Scientist: The target is a bacterial HxlR family transcriptional regulator: MSDHDVFLADCPARSTLNLIADTWSVVVVFGLGGGPRRYSDLRDRIGGISNKMLTQTLRKLERNGLVERRDLATAPAGVEYRLTELGRSLLGPVTVLARWAEDHAEELAGEDGP

The starting nanobody, numbered sequentially along its chain, is: QVQLQESGGGLVQAGGSLRLSCAASGRTLSRGDAGWFRQAPGKEREFVATIRLSDGKTYYTDSVKGRFTISRDNAKNTVYLQMNSLKPDDTAVYYCAATRYAPPFADNPLALRYWGQGTQVTVSS

In silico complex, binder last:
Amino acid sequence: MSDHDVFLADCPARSTLNLIADTWSVVVVFGLGGGPRRYSDLRDRIGGISNKMLTQTLRKLERNGLVERRDLATAPAGVEYRLTELGRSLLGPVTVLARWAEDHAEELAGEDGP
Amino acid sequence: QVQLQESGGGLVQAGGSLRLSCAASGRTLSRGDAGWFRQAPGKEREFVATIRLSDGKTYYTDSVKGRFTISRDNAKNTVYLQMNSLKPDDTAVYYCAATRYAPPFADNPLALRYWGQGTQVTVSS
């Protein structure tokens, strides 16, 4: 099968791309690229994200094996998230996309986002 | 489009101080983050400190809290790292890094688009 047909047909690759196509999935994966983060740190540092959206995004990423959750038994108690090995494999592609977006932000009508 | 040049590295005895400077030229960084990373021989590059250039908020890795201070002078397009109470474990090449649009977390080196050449800091015991 040619490499081009995989992306032009109903195939697993298209379903995978849809999984991470939203802004919050990309931002959360990128935010975990530097290491594990507490839920509160992700919420506080990702501008514009609500508790509902962060929770939904983390649950989606966890269900799909990209993020794992750890309950911290020591004080202060809480929840920590980190990329799985599969989730880390997305950092390269996500970084390329983020850099493209930064390089072209002014051409895209001066996006007002963070 | 943005070029970063570090200065201020050198040899210092344990307990001493150094001040690193990072001068930026080219496009404006006022909406971005800037920071310092370091790499000791045989180790991966690690986060040291970042500053959000719009409001001056700072973040530090745990091992340097209370000893290192990152600051900025937006008029001079320059970022500084004041390093006090230096330890032999602080020996590394220190890299300035920056991005034009602030990421959620700038402690991931992949989040920083522009990098300097590095300056050697050596702390003798």

All structures and binding outcomes discussed here come from computation, with no experimental measurement behind them.

What happens with T to Y at position 99 and F to L at position 105, both in the binder's CDR3?

Colleague: Predicted binding is greatly reduced. T99 hydrogen-bonds to target E102, and F105 rests against target G31, R37, D41, L42 and R45. The variant has no reliable pose, and either mutation could be responsible.

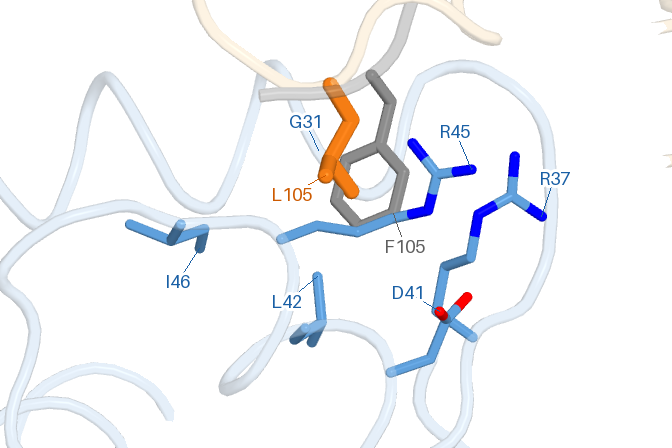
F to L at binder position 105 near target G31, R37 and R45, with the old side chain gray, the new one orange and target residues blue. These views use one predicted model apiece and draw its polar contacts as dashes; some don't hold up in repeat predictions, and the text doesn't count them.

Scientist: And F to T at position 105 alone?

Colleague: It ranks far lower, again without a dependable pose. In this version of the loop, small, polar threonine probably cannot replace the ring's broad contact.

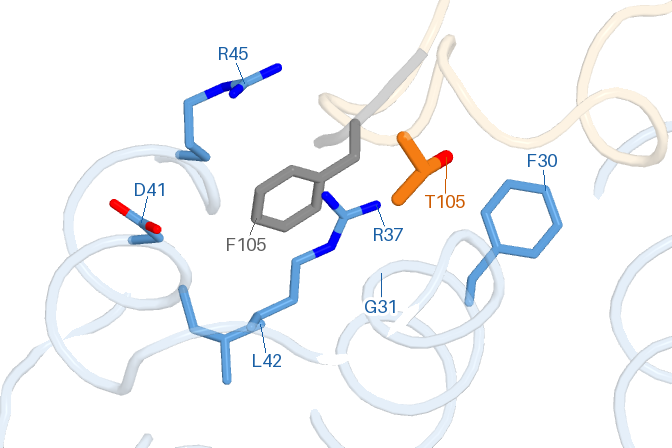
F to T at position 105, overlaid on the reference pose, near target G31, R37 and R45.

Scientist: What about Y to W at position 59, F to K at position 105 and L to V at position 110?

Colleague: Together they are expected to reduce affinity sharply. In the reference, CDR2's Y59 leans on target R45, and CDR3's L110 on target L91. Lysine would bring positive charge near two target arginines, but with three mutations and an uncertain pose, the cause stays open.

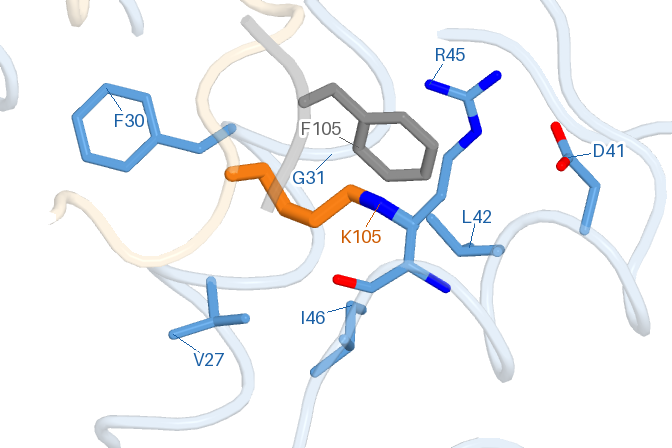
F to K at position 105 near target D41, L42 and R45.

Scientist: How do Y to F at position 101 and N to H at position 108 fare?

Colleague: Predicted binding is improved, so this becomes the reference. Both CDR3 residues keep their target partners: E102 and A105 for F101, G33 and G34 for H108. Binder R100 gains a hydrogen bond to the backbone of target E102, and binder L112's backbone gains one to target R99. The loop may sit more snugly, though neither mutation can be credited alone.

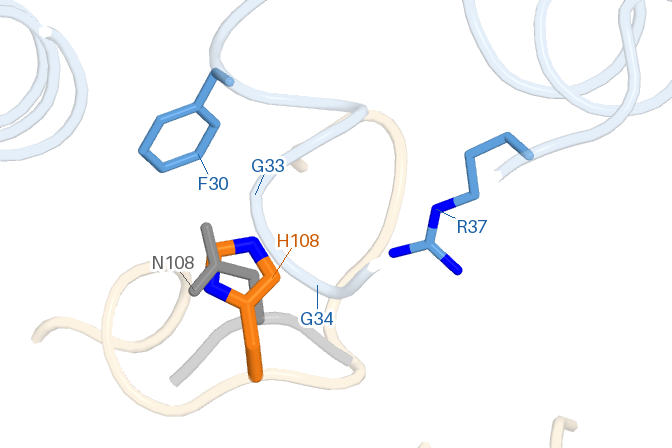
N to H at position 108 near target F30, G33 and G34.

Scientist: What does P to V at position 104 do?

Colleague: That variant ranks lower. Valine keeps proline's contacts with target G31 and I46 and the backbone hydrogen bond to R45, and adds packing against V27 and R45. Binder H108 gains a bond to target F30's backbone, while binder R100 loses its bond to target E102's backbone. Proline's rigidity may suit the loop as it stands.

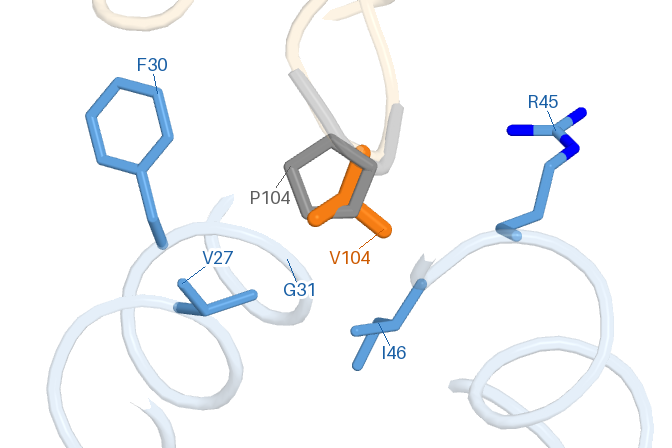
P to V at position 104 near target V27, G31 and I46.

Scientist: Suppose we combine P to R at position 103, P to V at position 104 and F to T at position 105?

Colleague: The combination is expected to enhance affinity, and it becomes the reference. Where P103 touched target F30, R103 lies against W24 and V27 and pairs backbone to backbone with G47. V104 nestles among target V27, F30, G31, R45 and I46. T105 gives up the ring's packing for backbone hydrogen bonds with target R45. In CDR2, R52, K57 and Y59 all gain polar contacts with target D44.

Scientist: Even though two of those mutations rank lower separately?

Colleague: Yes. Removing both prolines and the ring plausibly lets the loop settle differently, so each residue's value depends on its neighbors.

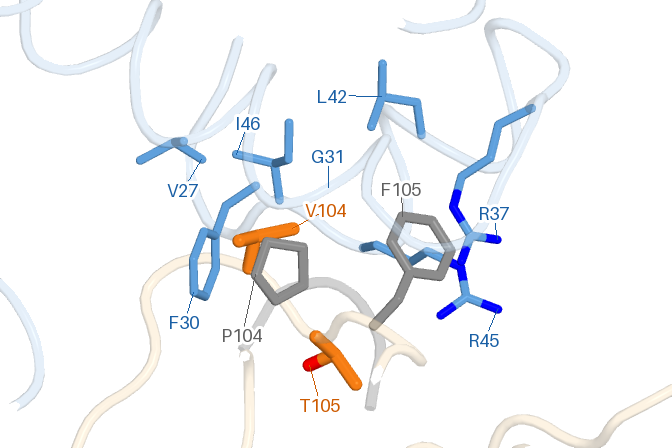
P to V at position 104 and F to T at position 105 near target V27, F30, R45 and I46.

Scientist: What about L to F at position 110 with Y to F at position 114?

Colleague: Predicted binding drops steeply. L110 touches target L91 and T95, whereas the ring keeps only L91. Y114, also in CDR3, grazes target E102 and D103, and without its hydroxyl grazes only E102. A poorer fit at either position could be the cause.

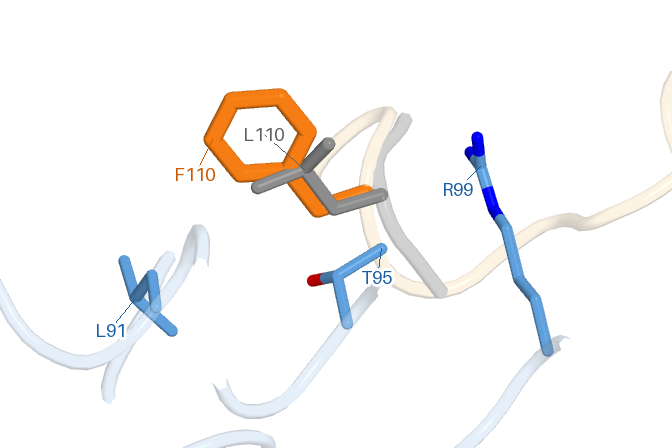
L to F at position 110 near target L91, T95 and R99.

Scientist: And V to I at position 104?

Colleague: It ranks far lower. Isoleucine touches the same target residues, but binder L112 loses its backbone hydrogen bond to target R99. The extra carbon may crowd the site and displace the loop, although the contacts hardly explain so large a drop.

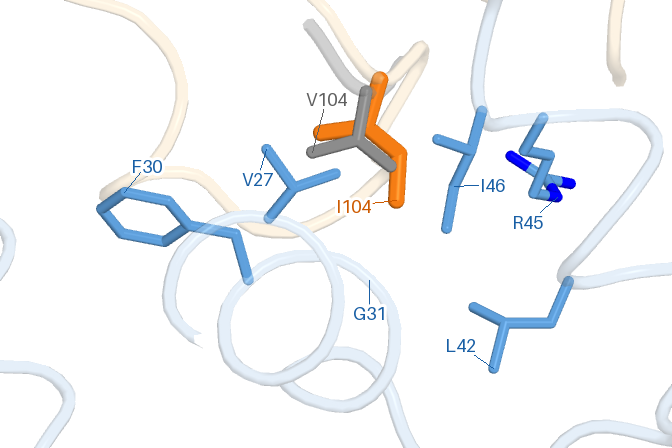
V to I at position 104 near target V27, F30, R45 and I46.

Scientist: How about R to H at position 52 with F to D at position 101?

Colleague: The pair is expected to reduce affinity greatly. H52 lacks arginine's hydrogen bond to target D44's backbone, and D101 lacks the ring's packing against target E102 and A105. Binder T99 and R100 also lose hydrogen bonds to E102, a glutamate that may repel the new aspartate.

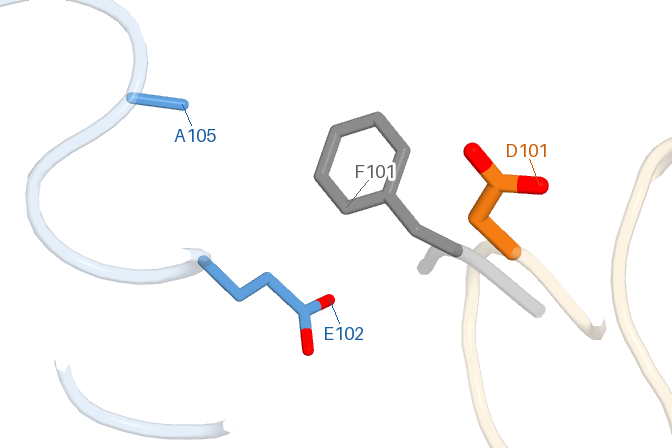
F to D at position 101 near target E102 and A105.

Scientist: What if we make only R to H at position 52?

Colleague: Predicted binding is essentially unchanged, and the reference stays. The bond to target D44's backbone disappears here too, so it seems dispensable. That points to D101 as the main problem in the pair.

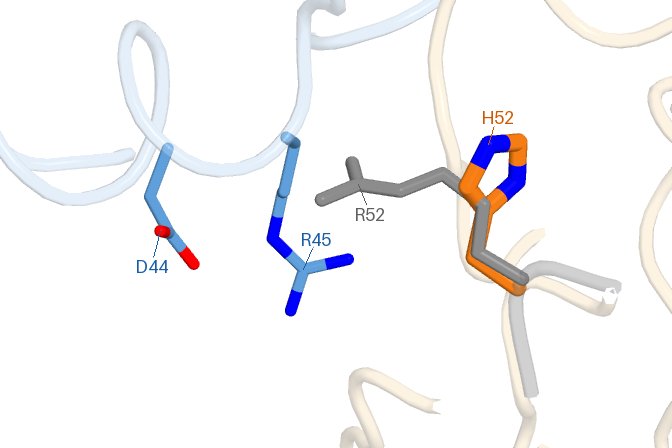
R to H at position 52 near target D44 and R45.

Scientist: And Y to L at position 59?

Colleague: This variant ranks much lower, with no trustworthy pose. Y59 hydrogen-bonds to both the side chain and backbone of target D44 while resting on R45. Leucine offers neither a hydroxyl nor a flat ring, and both may matter.

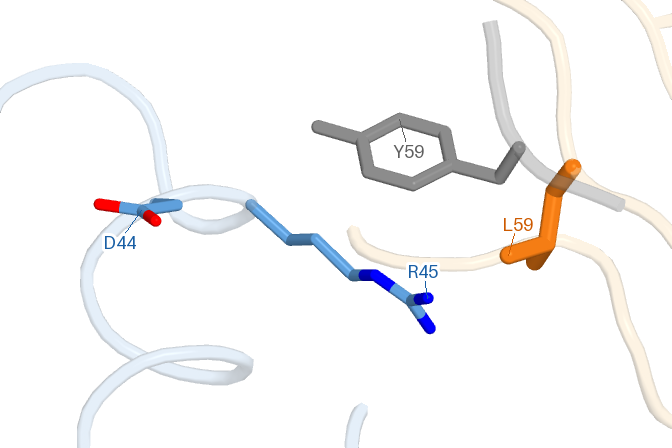
Y to L at position 59 near target D44 and R45.

Scientist: What comes of L to F at position 112, in CDR3?

Colleague: It ranks higher and is carried forward as the reference. Either residue makes just a backbone hydrogen bond to target R99, so the contacts don't explain the gain. The ring might support the loop from within the binder.

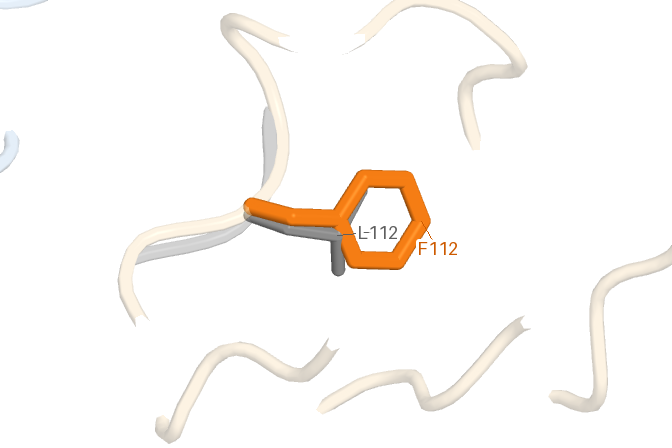
L to F at position 112, with no target residue close enough to be drawn.

Scientist: What about returning V to P at position 104?

Colleague: Predicted binding is greatly reduced. V104 sits against target V27, F30, G31, R45 and I46, while the proline variant has no convincing pose. Proline suited the earlier loop, but its constrained backbone probably conflicts with the one containing R103 and T105.

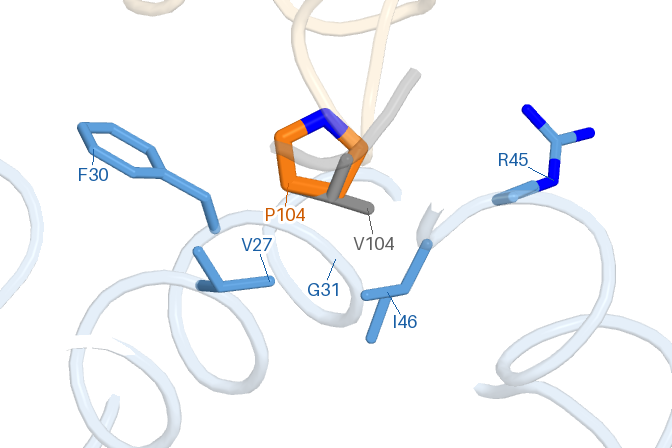
V to P at position 104 near target V27, F30 and I46.

Scientist: And Y to N at position 114?

Colleague: Expected affinity falls sharply. Asparagine loses tyrosine's light touch on target E102 and D103. Binder R27, in CDR1, loses its salt bridge to target E106, and framework Q1 its bond to target D103's backbone. New links from binder L110 to target R99 and binder R113 to target E102 apparently don't compensate. Tyrosine may help position its neighbors.

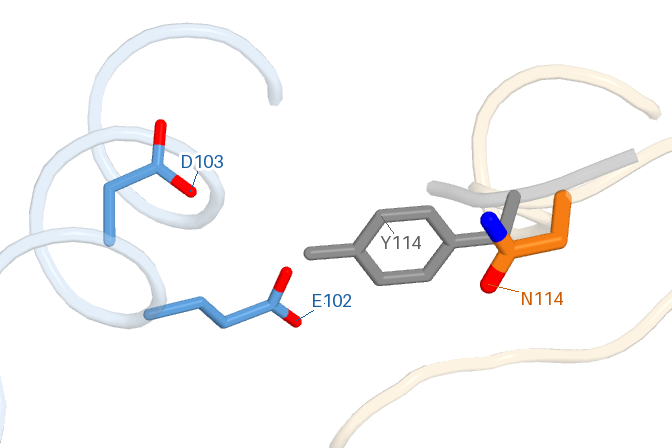
Y to N at position 114 near target E102 and D103.

Scientist: How do K to I at position 57 and R to P at position 103 compare?

Colleague: The variant ranks lower. Uncharged isoleucine forfeits lysine's salt bridge to target D44. Proline keeps contact with target V27 but loses W24 and the backbone bond to G47. Binder Y59's bonds to D44 and Q1's bond to target D103 also go, though binder L110 gains one to target R99. The two mutations' effects can't be separated.

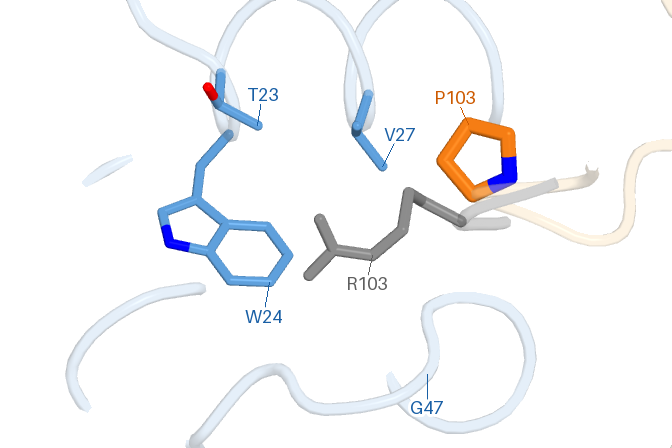
R to P at position 103 near target W24, V27 and G47.

Scientist: What about R to G at both positions 100 and 113?

Colleague: Predicted binding is much reduced. These CDR3 arginines both lie against target E102, with R100 forming a salt bridge to target E106 and R113 to target D103. G100 only brushes E102, and G113 makes a backbone bond to target R99. The pose shifts, and binder R27 trades E106 for E102. Losing the bridges and loosening the loop likely outweighs relieving the repulsion between binder R113 and target R99.

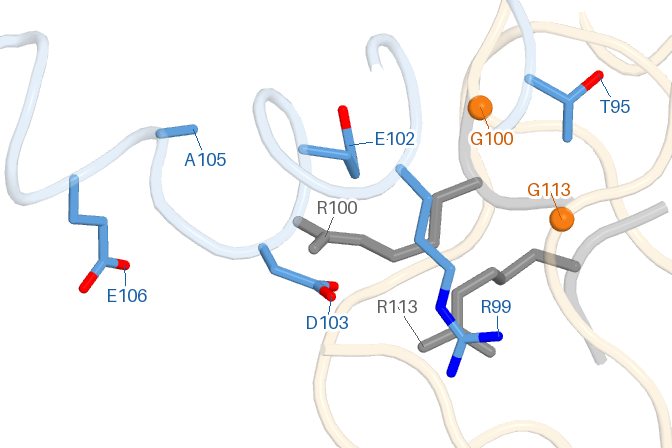
R to G at positions 100 and 113 near target R99, E102, D103 and E106.

Scientist: And Y to S at position 59 with F to D at position 112?

Colleague: That ranks far lower, and its pose is uncertain. Serine is probably too short to reproduce tyrosine's contacts with target D44 and R45. Aspartate puts a charge where hydrophobic F112 sits, with its backbone bonded to target R99. Either could contribute.

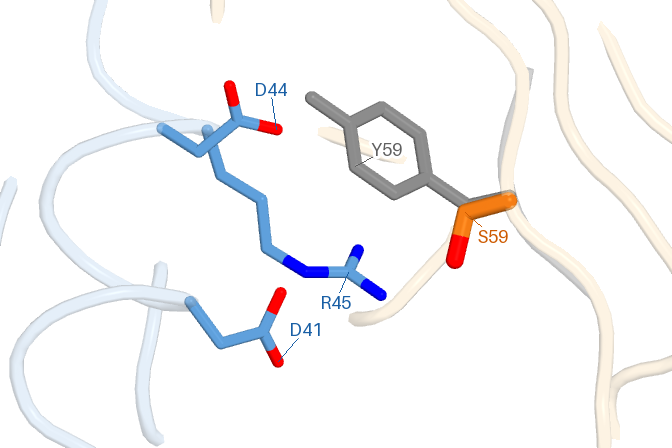
Y to S at position 59, overlaid on the reference pose, near target D41, D44 and R45.

Scientist: Which design is best overall?

Colleague: The reference carrying F101, R103, V104, T105, H108 and F112. It ranks far above the start, with a confidently predicted interface: QVQLQESGGGLVQAGGSLRLSCAASGRTLSRGDAGWFRQAPGKEREFVATIRLSDGKTYYTDSVKGRFTISRDNAKNTVYLQMNSLKPDDTAVYYCAATRFARVTADHPLAFRYWGQGTQVTVSS

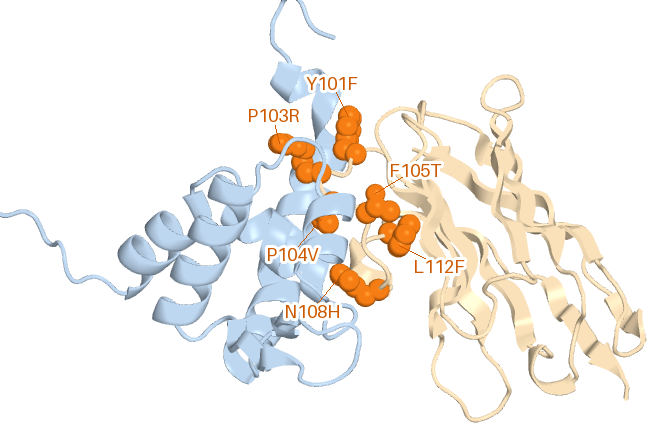
The whole final complex, with the target pale blue, the binder pale orange and side chains that differ from the start as orange spheres.

Scientist: So what does this target want from a binder?

Colleague: The predictions favor a closely fitted CDR3 flanked by complementary charges. Valine at binder position 104 suits the largely hydrophobic patch around target V27, F30 and I46, provided it comes with R103 and T105, whose backbones bond to the target. Binder F101, H108 and L110 add packing, and an aromatic ring at 112 helps for unclear reasons.

Around that core, the favored design sets arginines at binder positions 27, 100 and 113 against the target's acidic E102, D103 and E106. Binder K57 and Y59 engage target D44, and binder D107 pairs with target R37. Tyrosine is preferred at both 59 and 114, while 52 tolerates histidine.

The predictions argue against aspartate at 101, isoleucine or proline at 104 in this loop, and stripping the arginines from 100 and 113 together. They also caution against judging positions 103 to 105 one at a time.